The starting design was a nanobody (VHH) of 116 residues, set against the ethyl tert-butyl ether degradation protein EthD from Spongiibacteraceae. All structures and binding changes described here were computed, and none was measured. Residues are numbered sequentially along each chain, not by an antibody scheme.

Target sequence: MIKVSLMYPYSPDGKFDHEYYKNRHLPLIQEKMGRSCLKYTIDRGVCGDAPNTNPLYIACCHIYSDSIESFYAGFGPRRREIIADVIHYTNISPQMQISDVV

Starting binder: QVQLVESGGGLVRTGGSLRLSCAASGSIFGSFNWKWYRQAPGLQREWIATIGVFDSVSYASSVEGRFTGSRENEETVYLYLNNLEPEDTAVYYCEVVDAVTRRSYWGQGTQVTVSS

Predicted structure:
Amino acid sequence: MIKVSLMYPYSPDGKFDHEYYKNRHLPLIQEKMGRSCLKYTIDRGVCGDAPNTNPLYIACCHIYSDSIESFYAGFGPRRREIIADVIHYTNISPQMQISDVV
Amino acid sequence: QVQLVESGGGLVRTGGSLRLSCAASGSIFGSFNWKWYRQAPGLQREWIATIGVFDSVSYASSVEGRFTGSRENEETVYLYLNNLEPEDTAVYYCEVVDAVTRRSYWGQGTQVTVSS
């Protein structure tokens, strides 16, 4: 099992609609990917290494798939539709990492 | 079958600029990993840029700050070459990965020649 992490860096000029992300965007991803998306989680950034500091990421999501191949097979054909929705919740470019879940 | 066509190469003076295009045709079912490479005469093929799934772009250090990659749509990406130097003279190639088949496809390349 792998996870694909999308992490939106905190920035003073960044805008992020957490309600849309949780209630619209991730459900859209699940719908479009079907069984290739086993589950997802969403994080809202709270703080960094110390209290009362800005978080490194204002928001993250983690999409779980059986394999890297399964993720791309589910996501690739739906990419245009998913990416077109991004402007509704953020102007921030995410950082992406694929990890094994150990 | 997928066909890739690079275009936009040519002869340009040092300090000049070019825009390269890579266009895919045929039955491509989502394209998500687009990479730019170049190969100068007598050298190994060098990776220069990757346009990621979410349109982020990473660059080789040799071109960082001078080259800019972008996605136009699902079938076309660009590479903007700025402040060109003679060492940038090469054949420029693109590679795309089909999301369903996982196959890599390569174009035939476009020549960039930078004169002093």

The binder lay against a largely helical part of the target. In CDR1, F29 rested on target P77 and F32 on target Y72. In CDR2, V53 packed against target Y72 and F75 and hydrogen-bonded through its backbone to target R79, while F54 lay among target L6, F75, I83 and M96. Binder D55 and framework E74 each formed a salt bridge with R79, and E74 also touched target R80. Framework R71 of the binder pressed against R79 despite their like charges.

## Candidate 1: S31R

S31R was predicted to be an affinity-enhancing edit. In CDR1, serine had made no steady contact, whereas arginine packed on target Y72, and binder G30 gained a backbone-to-backbone hydrogen bond with target G76. The longer side chain probably helped by reaching the aromatic ring and steadying the loop. This candidate became the parent sequence.

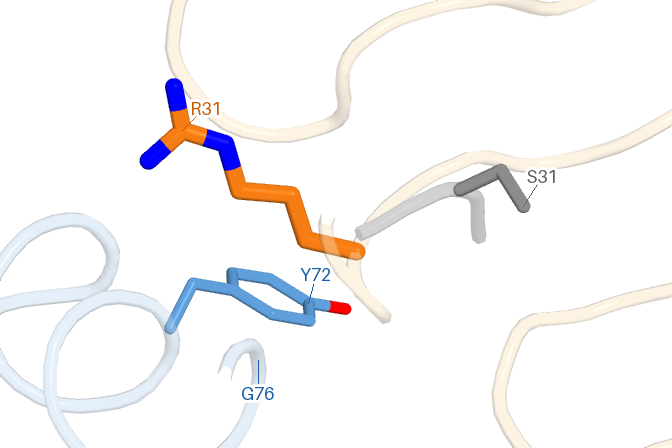
S31R near target Y72 and G76, with the old binder laid onto the new pose, the old side chain in gray, the new one in orange and target residues in blue. Here and below, any dashes link polar atoms that lie close in one sampled model; the description keeps to bonds found in a majority of the models.

## Candidate 2: F29K and F54H

With F29K and F54H, predicted binding deteriorated relative to the parent sequence. F29 had only grazed target G76, and lysine found no steady partner. At binder position 54, histidine kept target M96, touched P94 and hydrogen-bonded to its backbone, but gave up L6, F71 and F75. Binder D55 picked up target I83, while G30 lost its hydrogen bond. A polar ring may have suited the hydrophobic patch poorly, though either edit could have caused the decline. Both were dropped.

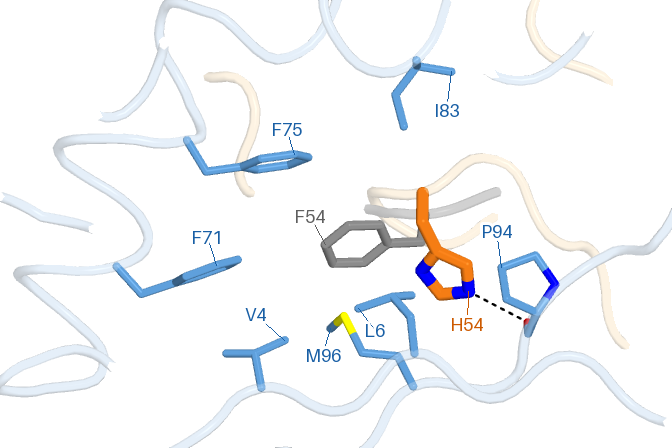
F54H with target L6, F71, F75, I83, P94 and M96.

## Candidate 3: F29D

Given F29D, the candidate was expected to surpass the parent sequence in binding. Aspartate packed on target G76 and P77, where phenylalanine had barely reached G76, and V100 in CDR3 gained contact with target A73. A short side chain may have nestled more easily against this turn of the target. The edit was carried forward.

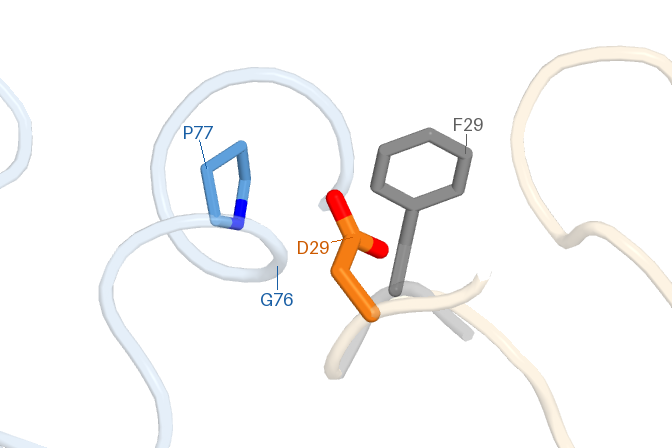
F29D beside target G76 and P77.

## Candidate 4: R102L

The modelled interaction of the R102L candidate kept about the strength of the parent sequence. This CDR3 edit removed a salt bridge with target E69, and leucine made no steady contact. Binder V100 shifted from target A73 to E69. The bridge apparently added little, as is common for exposed charge pairs. R102 stayed.

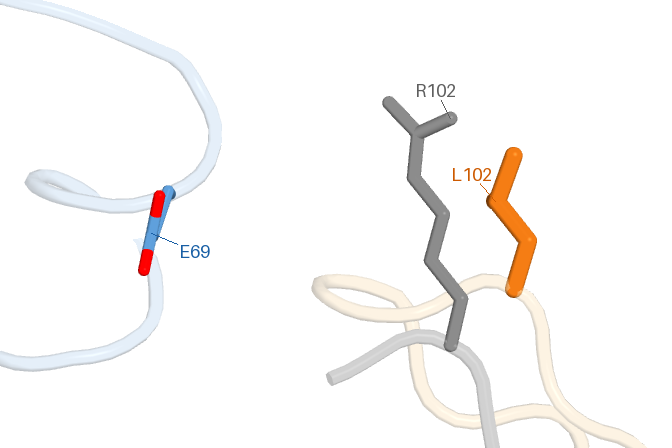
R102L near target E69.

## Candidate 5: A99P

The predicted outcome for A99P, compared with the parent sequence, was a wash. Proline in CDR3 packed on target Y72 just as alanine had, although binder V100 lost its own contact with that ring. Any stiffening of the loop seemed to bring no net benefit, and the edit was not kept.

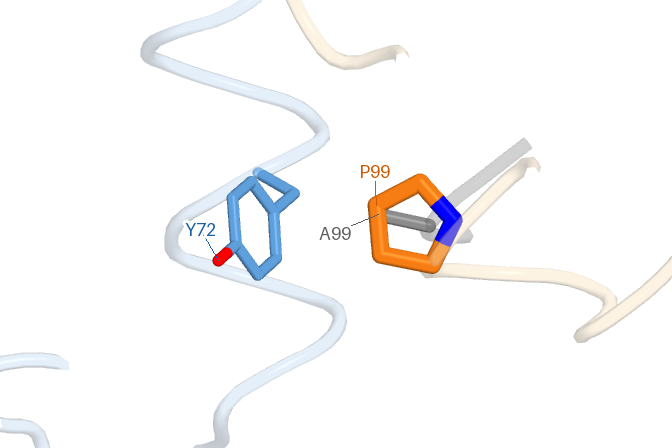
A99P against target Y72.

## Candidate 6: D55Y

The model indicated that D55Y weakened the interface. Tyrosine exchanged the salt bridge with target R79 for packing on target I83 and P94, and the backbone of binder F54 gained a hydrogen bond to R79. These contacts apparently could not make up for the negative charge beside the arginine. D55 was retained.

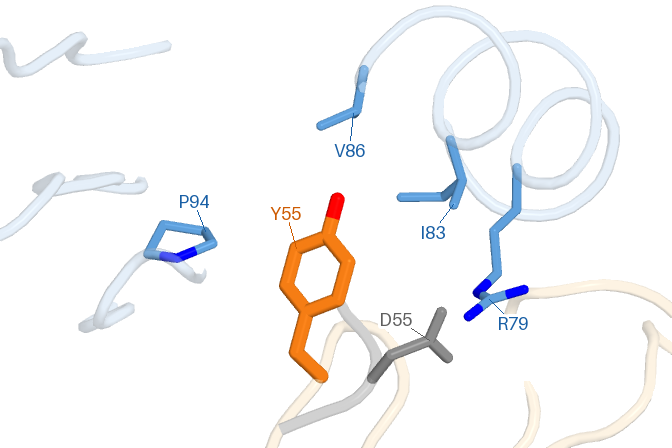
D55Y with target R79, I83, V86 and P94.

## Candidate 7: F54V and A99N

Together, F54V and A99N were computed to enhance affinity. Valine kept target I83 and M96 and added P94, while letting go of L6, F71 and F75. Asparagine packed on target Y72, as alanine had. Binder V53 now reached target M96, binder S56 hydrogen-bonded to the backbone of target P94, and V100 left target A73. The smaller residue at 54 may have let CDR2 settle closer, but neither edit was tested alone. Both entered the parent sequence.

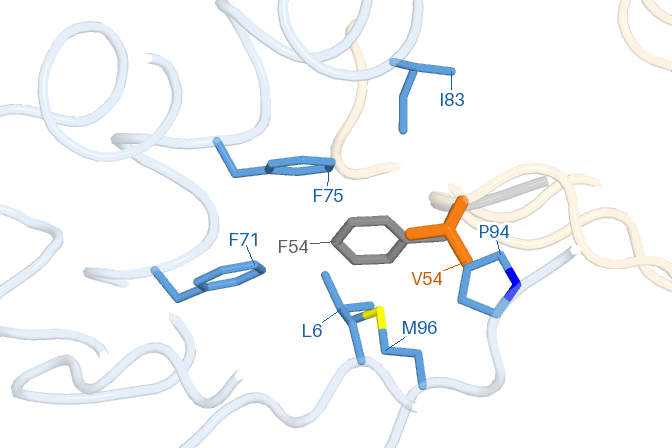
F54V with target L6, F71, F75, I83, P94 and M96.

## Candidate 8: I28L

With I28L, predicted binding improved over the parent sequence. Neither residue at this CDR1 position touched the target steadily, so the contacts did not explain the result. The edit was carried forward.

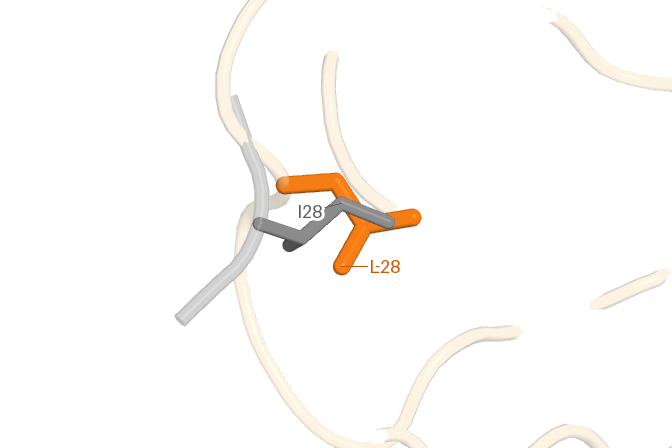
I28L, with no target residue close enough to be drawn.

## Candidate 9: D29Y and D55N

Given D29Y and D55N, the candidate was expected to fall far short of the parent sequence. Aspartate at 29 had packed on target G76, whereas tyrosine only brushed G76 and P77. Asparagine at 55 reduced the salt bridge with target R79 to a hydrogen bond, and binder S56 lost its bond to target P94. Both the added bulk and the missing charge were plausible causes, and their shares could not be separated. Neither edit was kept.

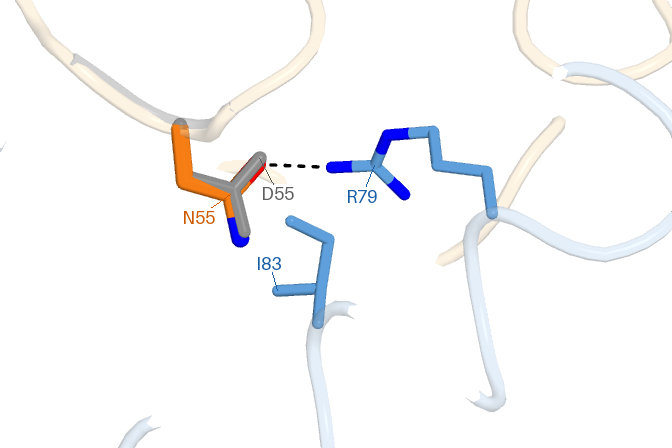
D55N with target R79 and I83.

## Candidate 10: G52N

The modelled interaction of the G52N candidate gained strength over the parent sequence. Glycine in CDR2 had made no steady contact, asparagine only skimmed target M96, and binder V54 lost contact with target P94. These small shifts did not account for the gain, which may have come from the shape of the loop. The edit joined the parent sequence.

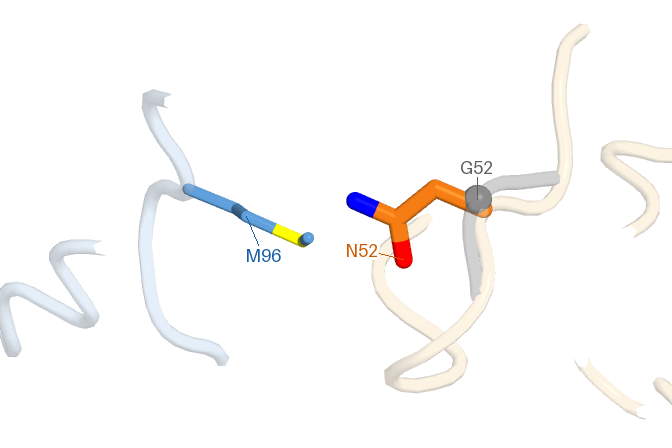
G52N near target M96.

## Candidate 11: V53N

The predicted outcome for V53N was a loss against the parent sequence. Asparagine kept the packing on target Y72 and the backbone bond to target R79, and added a hydrogen bond to Y72. However, it no longer touched target F75 or M96. The polar bond was probably a poor trade for that hydrophobic packing, and V53 stayed.

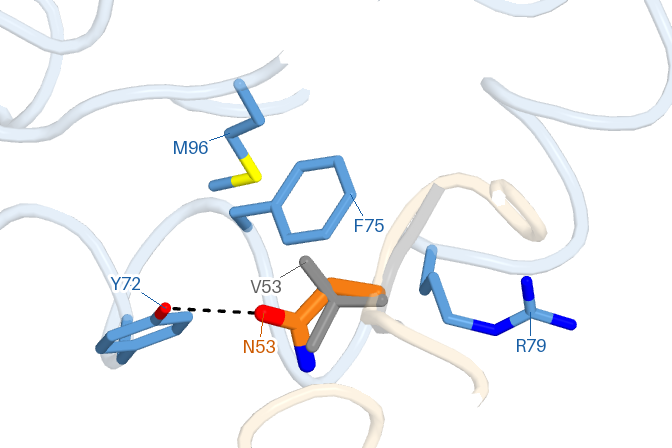
V53N with target Y72, F75, R79 and M96.

## Candidate 12: D55T

In the model, D55T greatly weakened the interface. Threonine lost the salt bridge with target R79 and made only glancing contact with target P94, Q95 and M96. Binder V53 left M96, V54 traded target I83 for F75, and S56 lost its hydrogen bond to P94. This single edit suggested that the charge pair also held CDR2 in position. It was discarded.

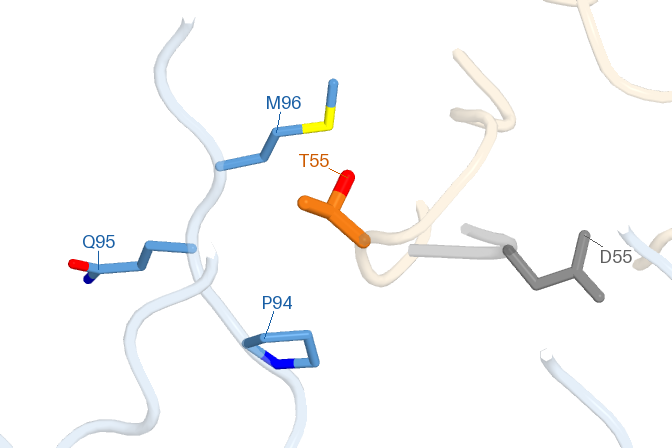
D55T near target P94, Q95 and M96, with the old binder laid onto the new pose.

## Candidate 13: V100D

V100D was predicted to be a strongly affinity-reducing edit. Valine in CDR3 had packed on target E69 and Y72. Aspartate lost that packing and placed a negative charge near E69, so repulsion probably compounded the loss. Binder E74 also came away from target R80. The parent sequence kept V100.

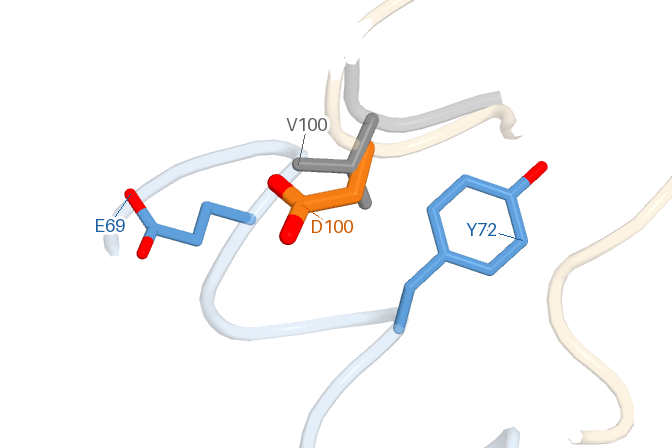
V100D with target E69 and Y72.

## Candidate 14: V53I

With V53I, predicted binding deteriorated relative to the parent sequence. Isoleucine preserved all of valine's contacts and also reached target F71. Yet binder V54 lost target M96, and binder N99 lost a hydrogen bond to target Y72 that it was by then making in the parent. Even one extra carbon seemed to displace neighbouring residues. The edit was dropped.

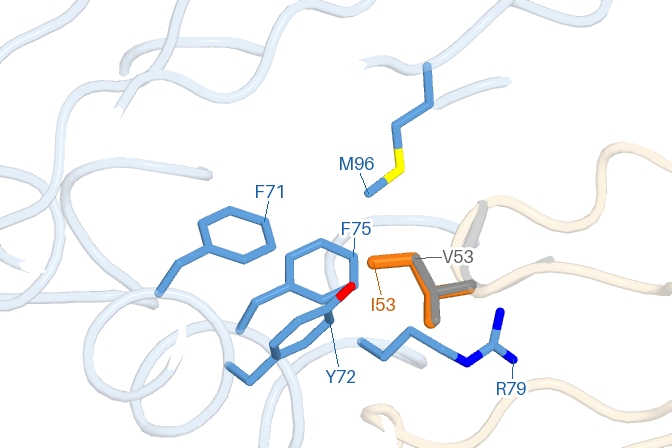
V53I with target F71, Y72, F75, R79 and M96.

## Candidate 15: V53Y

Given V53Y, binding was expected to fall well below that of the parent sequence, by a large margin. Tyrosine packed on target F71, Y72, R79 and M96 and kept the backbone bond to R79, but lost F75. In CDR1, both D29 and G30 lost their hold on target G76. The ring was probably too large to fit without prying that loop away. It was not kept.

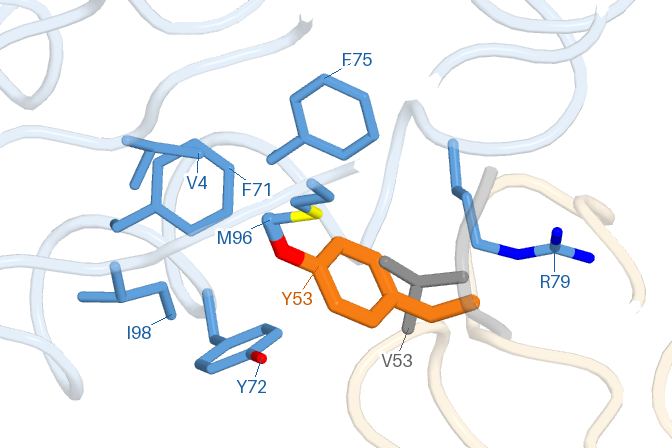
V53Y with target F71, Y72, F75, R79 and M96.

## Candidate 16: V54A and S56T

With V54A and S56T, the modelled interaction stayed about as strong as that of the parent sequence. Valine had packed on target L6, I83 and M96, whereas alanine barely reached L6, I83 and P94. Threonine preserved serine's hydrogen bond to the backbone of P94. Position 54 may have needed little bulk, unless threonine offset a loss there. The parent sequence was unchanged.

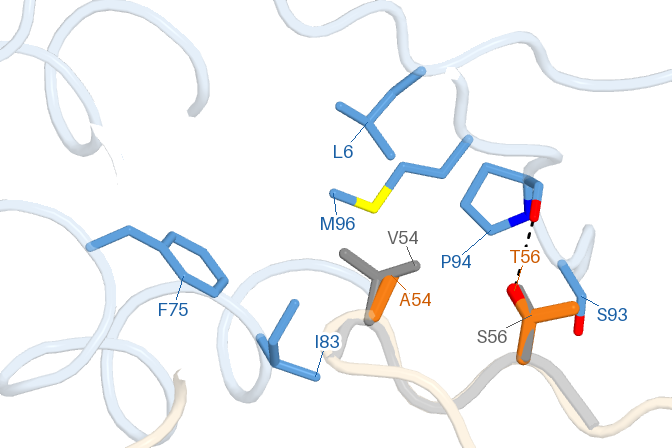
V54A and S56T with target L6, F75, I83, S93, P94 and M96.

## Candidate 17: V53L

The predicted outcome for V53L was a large loss against the parent sequence. Like isoleucine, leucine kept valine's contacts and added target F71. Binder D29 gained target P77, V54 gained target P94, and R102 formed a salt bridge with target E69. Against that, binder E74 left target R80, V100 left E69, and N99 lost its hydrogen bond to target Y72. A larger side chain again appeared to unsettle the wider fit, and V53 stayed.

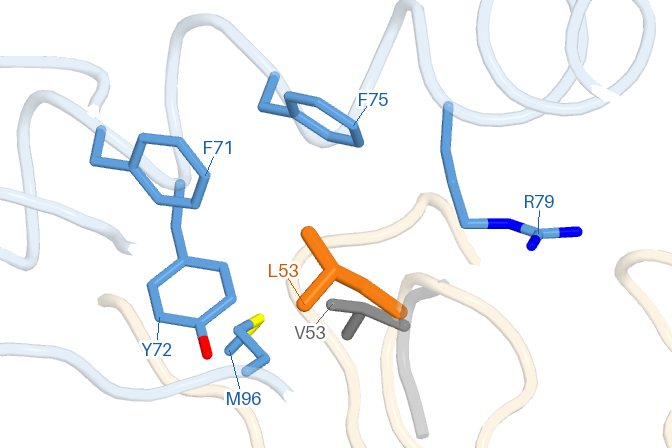
V53L with target F71, Y72, F75, R79 and M96.

## Candidate 18: N99I

The model indicated that N99I weakened the interface sharply. Isoleucine still packed on target Y72 but could not hydrogen-bond to it, and binder E74 lost contact with target R80. Alanine and proline had been interchangeable here without that bond, so isoleucine's branched bulk may have mattered too. The edit was discarded.

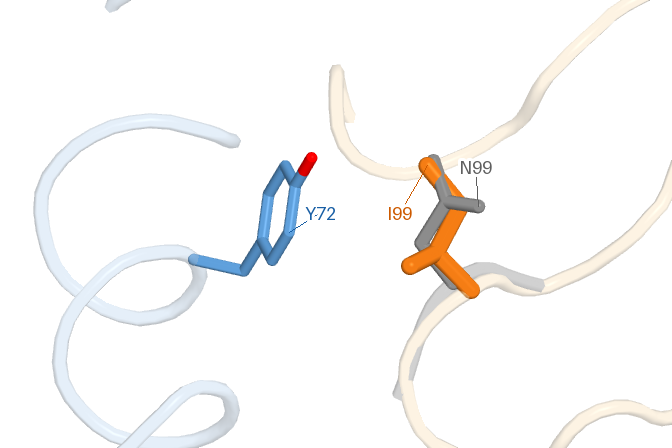
N99I against target Y72.

## The resulting design

The best design was candidate 10, which carried I28L, F29D, S31R, G52N, F54V and A99N. It was predicted to bind far better than the starting design, and its interface was modelled with confidence.

Final binder: QVQLVESGGGLVRTGGSLRLSCAASGSLDGRFNWKWYRQAPGLQREWIATINVVDSVSYASSVEGRFTGSRENEETVYLYLNNLEPEDTAVYYCEVVDNVTRRSYWGQGTQVTVSS

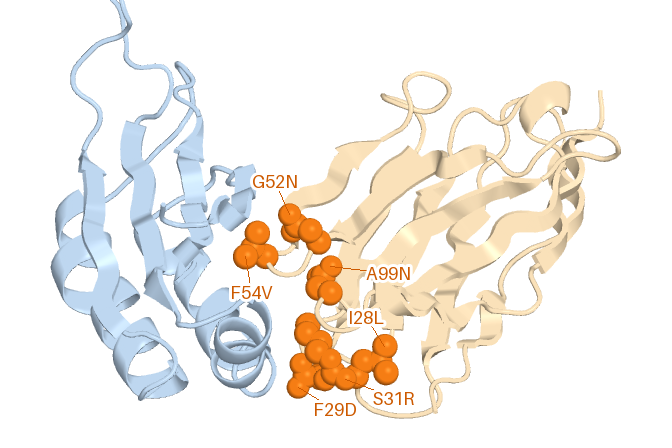
The whole final complex, with the target in pale blue, the binder in pale orange and side chains that differ from the start as orange spheres.

## What the predictions favored

The predicted interface centred on target R79 and Y72. R79 called for a negative charge at binder position 55, where every candidate lacking aspartate fared worse. Binder E74 and the backbone of V53 also engaged R79. Around Y72, the predictions favored a long arginine at binder position 31, a compact hydrogen-bonding asparagine at 99 and an uncharged valine at 100.

Binder position 53, against target Y72, F75 and M96, needed a small hydrophobic side chain, and valine outperformed both the polar and the larger replacements. Position 54 seemed more tolerant, with valine covering target L6, I83 and M96. A short aspartate at 29 suited target G76, alongside the backbone bond from binder G30, while serine or threonine at 56 could bond to the backbone of target P94. Binder L28 and N52 were favored for reasons the contacts left unclear, and the salt bridge from binder R102 appeared dispensable.

The predictions argued against removing the charge at 55, enlarging 53 or making it polar, putting isoleucine at 99, and placing an acid at 100 beside target E69.